Engineer: A helical phenylalanine marks this site on a bacterial DUF1330 domain-containing protein. The binder is a nanobody, numbered sequentially along its chain.

Target: MSKYSIIVDGKFQEGYEKHFPEYSQTVRDYLSKHKGVVIRRQKIIKTLYGNRFPDLVMLIDFPSKEVAESIFFAKEYLDIIPLREKIFKEFNMYLAPNEKI

Starting nanobody: QVQLVESGGGLVQPGRSLRLSCAASGYRFTPYLMAWYRQAPGKQRELVASIDIKGKTQYADSVKGRFTISRDNGKNTVYLQMNSLKPEDTAVYYCNVGASSYWGQGTQVTVSS

Modelled complex:
């Protein structure tokens, strides 16, 4: 049972579509290697409230907090950041425990 | 707002040294991770080195043993000591804080006879 999730939101660069297939595959492979499971990836069509206007959200489950924290600061991930920059002009990542409701 | 100011670049001969610095402002906390990237003309930007808040470092294979990353947490400043410079190190060097999408203007390093 996944105890932790990474939550991502991002705002697209102009022309991101050209690079998005490569980025998506690269990140999918990286997450799979480190037991990250993409639960949801959704394009946002409209911000209903507030002053944040992301274009994409993603929810990724991980088996542990330690795995989730470590993989996004590892060299292999930091090597992906230049490609990520072709996709997003704003990119935010949050770690959260999974709550039982 | 976050600002990143890189400095210390220049034109040097092969085998010489340069020390880069990057001051980060606009943070209320000491940044968890600080890093240097570089971009040569016509090339994709690449990671050079990173250092976390506890001082753990990582290096690109091409610079390992020649470059040393360090940080001053009290000043939110990251440094890159570049020794034994090669023409292949010619690039604009950028610092990055917190693996963010925010970048400064960079500092040019040119290694040439």

Analyst: Every structure and outcome here is a model's prediction, untested by experiment. Each mutant is compared with the template, the best design so far.

Engineer: The binder's Q58, in CDR2, lies against target K75 and hydrogen-bonds to the F73 and K75 backbone. Its S101, in CDR3, hydrogen-bonds to target E85. Characterise the outcome of Q58M+S101D.

Analyst: Predicted binding is greatly impaired, and no reliable pose emerges. Methionine cannot replace glutamine's hydrogen bonds, and aspartate may be repelled by E85, but either mutation could be responsible.

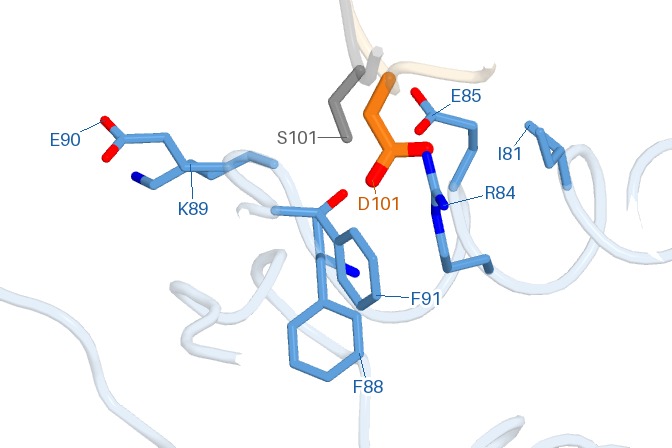
S101D overlaid on the template's pose, with the old side chain gray, the new one orange, and target residues including R84, E85 and E90 blue. Throughout, dashed lines are the polar contacts of just the one model drawn; the text follows the consensus of the predictions, so the two can differ.

Engineer: In CDR1, Y32 rests on target F73, while Y59 in CDR2 grazes target K75. Evaluate Y32F+Y59Q+S101V, which also replaces the serine bonded to E85.

Analyst: Computed affinity decreases sharply, with no dependable placement. Valine may suit the serine's charged surroundings poorly, though its effect is not isolated.

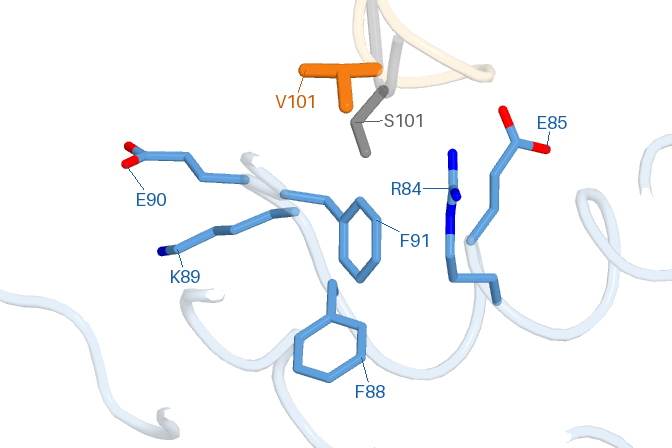
S101V with target R84, E85, E90 and F91.

Engineer: Take those same tyrosines, beside F73 and K75. What consequence does Y32Q+Y59F have?

Analyst: Predicted binding becomes stronger, and this mutant becomes the template. Q32 still lies against F73 and F59 only brushes K75, so their contacts don't explain the gain.

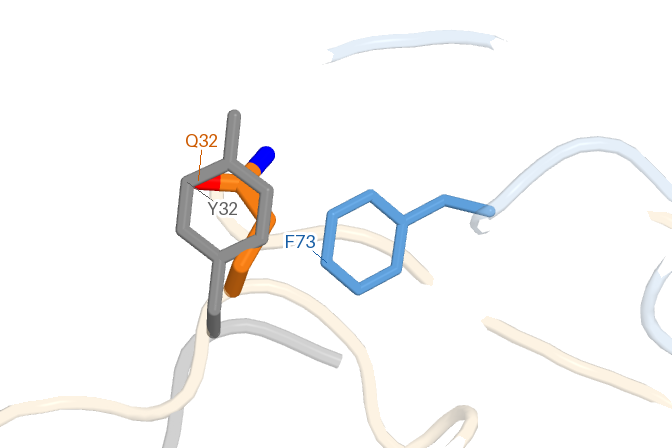
Y32Q beside target F73.

Engineer: In this template, A99 in CDR3 touches target F73 and hydrogen-bonds through its backbone to target R84. With F59 skimming K75, summarise the consequence of F59L+A99P.

Analyst: Reduced binding is predicted. L59 stays peripheral, and P99 meets target F73 and I81, but the R84 bond disappears, as does Q58's bond to F73. Proline's rigid ring may distort the loop.

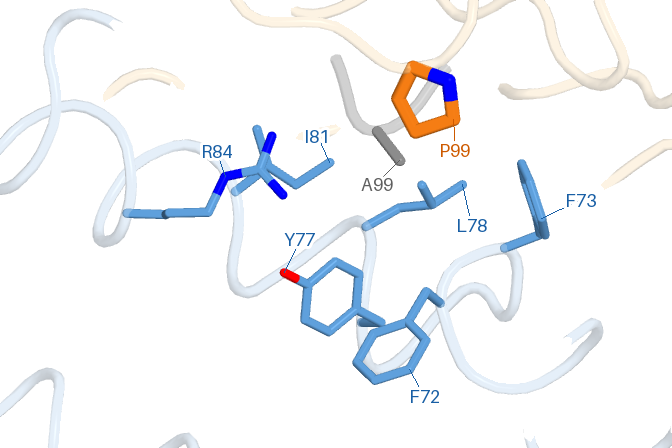
A99P with target F73, I81 and R84.

Engineer: S50 in CDR2 just reaches target L78, and the backbone of S100 in CDR3 bonds to R84. Does S50F+S100A make a weaker binder?

Analyst: Yes, much weaker in the prediction. F50 presses against K75 and L78, but A100 has no lasting contact and Q58 loses its bonds to the target backbone. The added ring may displace its neighbours.

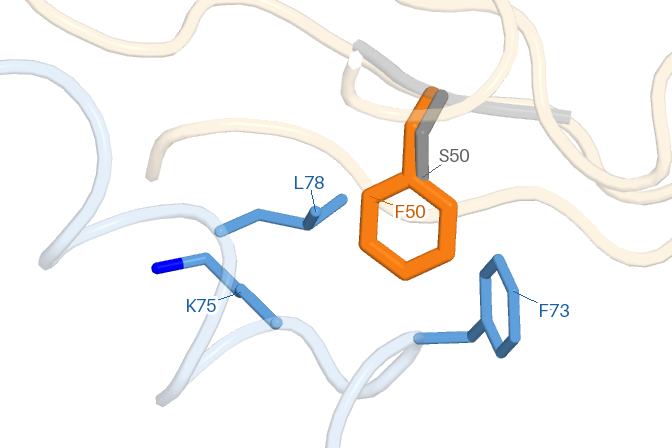
S50F with target F73, K75 and L78.

Engineer: F59 grazes K75, A99 meets F73 and R84, and S101 now only skims target R84, E85 and K89 through F91. Suppose F59W+A99L+S101F is introduced. What happens?

Analyst: Binding is expected to weaken greatly. W59 remains marginal, L99 adds target F72 to alanine's contacts, F101 leans on E90, and binder R45 gains a salt bridge with E85. Those gains don't explain the loss, though CDR3 may accommodate bulk poorly.

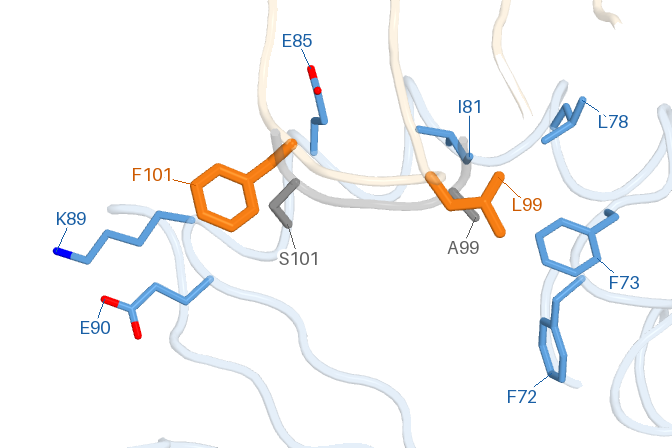
A99L+S101F with target F72, F73, E85 and E90.

Engineer: L33 in CDR1 sits against F73 and L78, S100 bonds to R84, and S101 makes only glancing contacts. Characterise L33Y+S100G+S101G.

Analyst: Modelled binding is severely impaired, without a trustworthy pose. Tyrosine may crowd the hydrophobic patch that leucine fits, and consecutive glycines may make CDR3 too flexible.

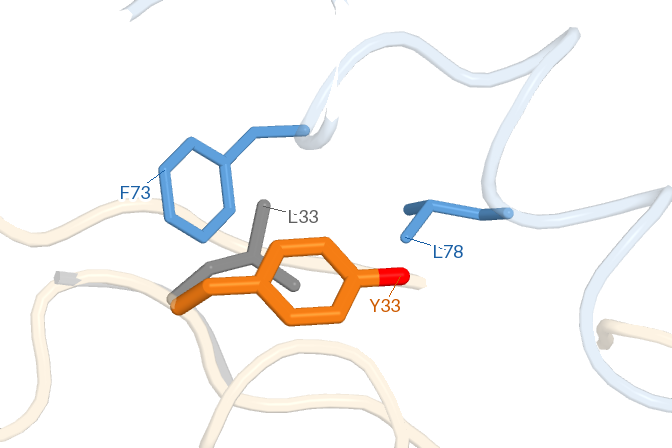
L33Y overlaid on the template's pose, with target F73 and L78.

Engineer: Evaluate L33Y+Q58E+S100E, which changes that leucine on F73 and L78, the glutamine bonded to the target backbone, and the serine bonded to R84.

Analyst: Predicted affinity decreases steeply, and the binder's position is uncertain. Nearby K75 and R84 might seem to invite glutamates, but their effect cannot be separated from that of Y33, which the previous mutant shares.

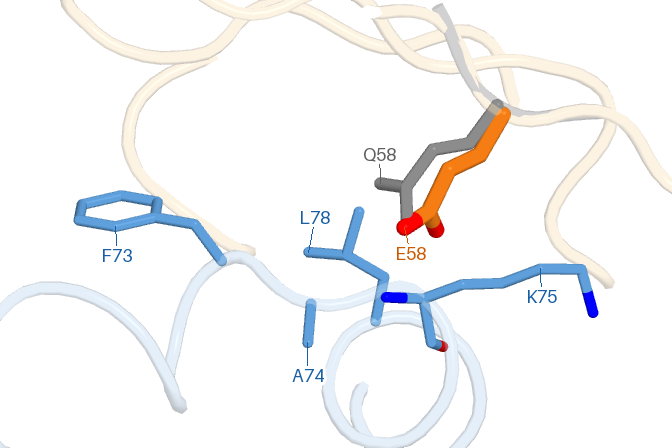
Q58E overlaid on the template's pose, with target F73, A74, K75 and L78.

Engineer: Q58 bonds to F73 and K75, while G98 in CDR3 lightly touches F73. What consequence does Q58W+G98L have?

Analyst: Computed binding becomes far weaker. W58 touches K75 without the hydrogen bonds, L98 finds no stable partner, and the binder's framework W103 comes off target I81. The larger side chains may shift how the nanobody sits.

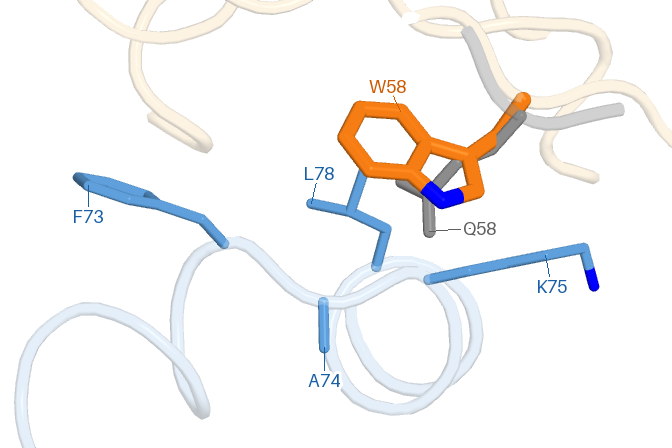
Q58W with target F73, K75 and L78.

Engineer: T30 in CDR1 has no persistent target contact. Summarise T30S+Q58N, which also shortens the amide bonded to F73 and K75.

Analyst: The model gives reduced binding. S30 stays off the target, and N58 keeps the K75 contact without the backbone bonds. Shorter reach could explain their loss, but this pair doesn't establish that they are essential.

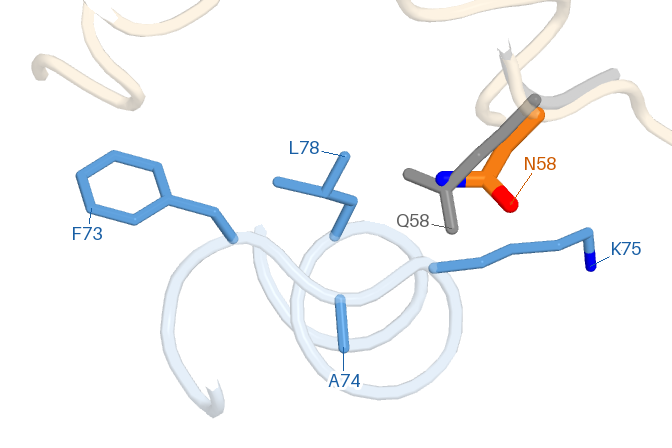
Q58N with target F73, A74, K75 and L78.

Engineer: L33 covers F73 and L78, and A99 touches F73 while bonding to R84. Does L33F+A99G weaken the binder?

Analyst: Yes, it is predicted to be weaker. F33 keeps leucine's partners, and G99 keeps the R84 bond but leaves F73. Alanine's methyl group may provide useful packing, although the larger residue at 33 could also cost something.

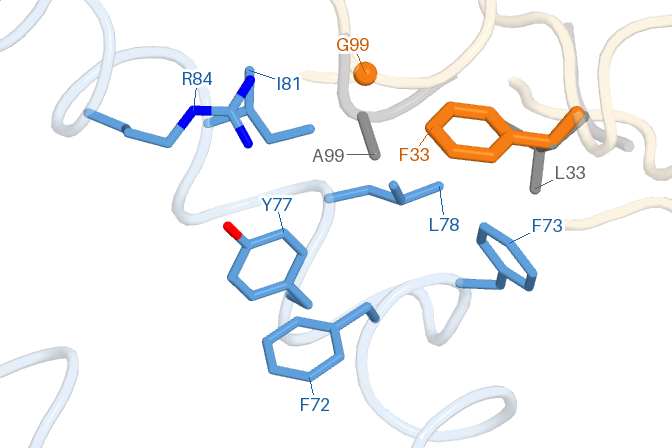
L33F+A99G with target F73, L78 and R84.

Engineer: Q32 and A99 both rest on F73, and Q58 bonds to the target backbone. Suppose Q32F+Q58N+A99F is introduced. What follows?

Analyst: A large weakening is expected. F32 stays on F73, and N58 touches K75 without hydrogen bonds. F99 retains the R84 bond and spreads across target F72, F73, Y77, I81 and M93. Making room for that ring may cost more than its contacts return.

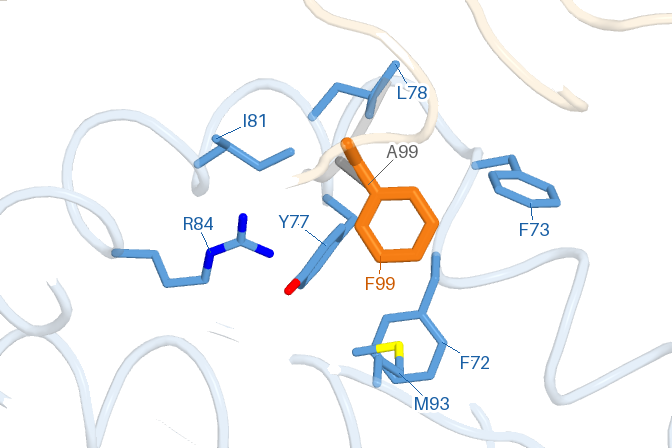
A99F with target F72, F73, Y77, I81 and M93.

Engineer: Characterise Q32Y+F59Q+A99D, again changing residues that rest on F73, plus the one grazing K75.

Analyst: Predicted binding is heavily impaired, with no convincing pose. Aspartate would bring a charge against a hydrophobic surface, a plausible penalty. The mutant also gives up the earlier Q32 and F59 pairing.

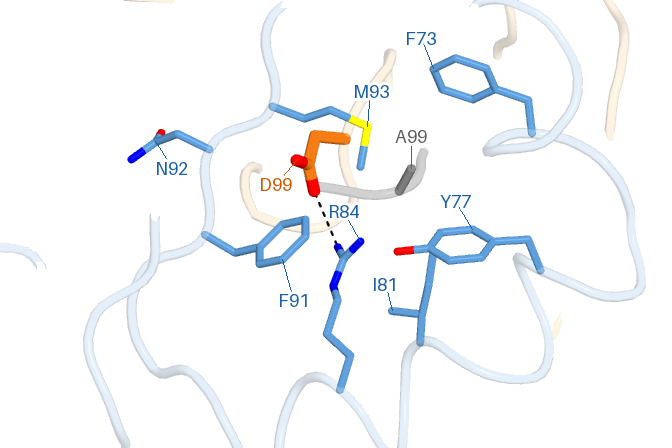
A99D with target F73, Y77, I81 and R84.

Engineer: S50 brushes L78, Q58 bonds to F73 and K75, and A99 meets F73 and R84. Evaluate S50F+Q58Y+A99L.

Analyst: Modelled affinity decreases. F50 contacts K75 and L78, Y58 lies on K75 without the backbone bonds, and L99 adds F72. The extra bulk may fit poorly, though no single mutation can be blamed.

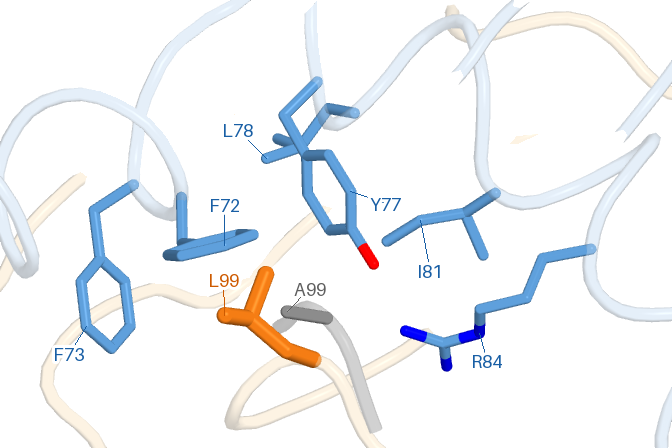
A99L with target F72, F73 and R84.

Engineer: F29 in CDR1 has no lasting target contact, Q58 bonds to F73 and K75, and G98 skims F73. What consequence does F29G+Q58N+G98A have?

Analyst: Predicted binding becomes stronger, making this the template. G29 stays off the target, N58 touches K75 without the backbone bonds, and A98 still only skims F73, so these contacts don't explain it. Since Q58N also appears in losing mutants, altered loop shape from F29G or G98A is a possibility.

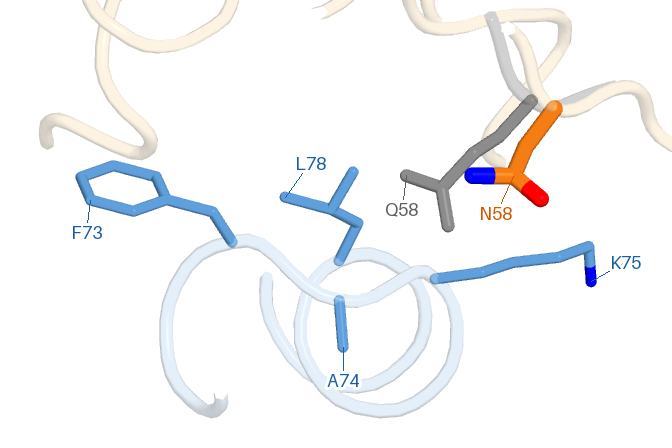
Q58N beside target F73, A74, K75 and L78.

Engineer: L33 still covers F73 and L78, A98 grazes F73, and A99 meets F73 and R84. Summarise L33I+A98N+A99Y.

Analyst: Greatly reduced binding is predicted, with no reliable pose to inspect. A differently branched residue at 33 and larger ones in CDR3 may disrupt the fit around F73.

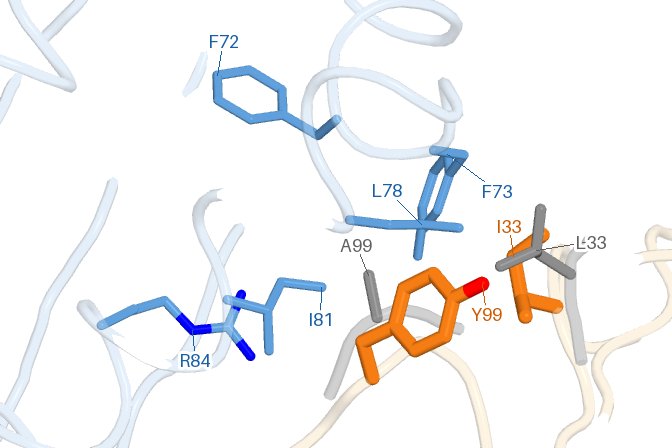
L33I+A99Y with target F72, F73, L78 and R84.

Engineer: S50 brushes L78, N58 rests on K75, and S101 now hydrogen-bonds to the backbone of target F91. Does S50K+N58D+S101I make a weaker binder?

Analyst: Yes, far weaker by prediction, and its placement is unresolved. Lysine would put a positive charge near L78 and K75, while isoleucine lacks serine's hydroxyl. Either could contribute, as could the aspartate.

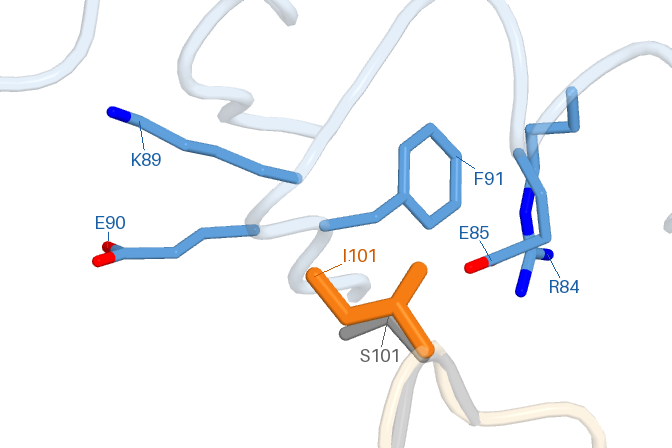
S101I overlaid on the template's pose, with target R84, E85, E90 and F91.

Engineer: Which design is best overall?

Analyst: The one carrying F29G+Y32Q+Q58N+Y59F+G98A. Its predicted binding is far better than the starting nanobody's, with moderate confidence in the modelled interface.

Final nanobody: QVQLVESGGGLVQPGRSLRLSCAASGYRGTPQLMAWYRQAPGKQRELVASIDIKGKTNFADSVKGRFTISRDNGKNTVYLQMNSLKPEDTAVYYCNVAASSYWGQGTQVTVSS

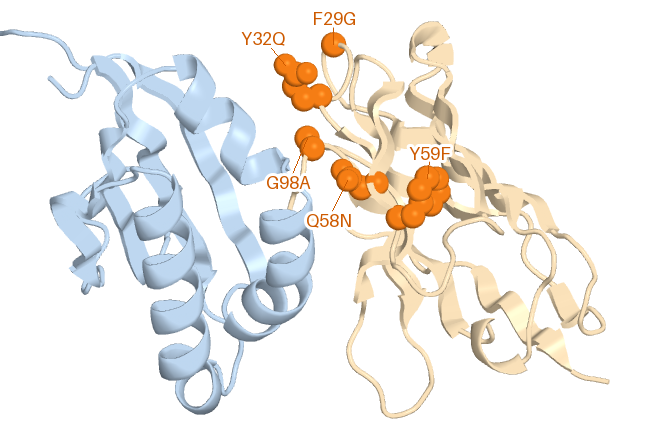
The final complex, with the target pale blue, the binder pale orange, and side chains that differ from the start as orange spheres.

Engineer: What does this target want from a binder?

Analyst: The predictions favor a close fit around target F73 and L78, using the binder's Q32, leucine at 33 and alanine at 99. In CDR3 they favor small residues: the backbones of A99 and S100 bond to target R84, and the hydroxyl of S101 reaches the F91 backbone. An amide at binder position 58 suits target K75, even without backbone hydrogen bonds. G29, F59 and A98 belong to the favored combination, but none has an isolated benefit, and neither does Q32.

The binder's framework carries the rest, though no mutant probes it. L47 lies on target L78, Y37 bonds to the L78 backbone and joins R45 against P82, and Q44 meets K86. W103 covers I81 and E85 and hydrogen-bonds to the latter.

The predictions disfavor combinations that put aromatics at binder positions 33, 50 or 58, bulky residues at 98 or 99, acids at 58 or 99 through 101, or hydrophobic residues at 101. Those with proline or glycine at 99 also lose. At this site, touching more of the target does not by itself improve predicted binding.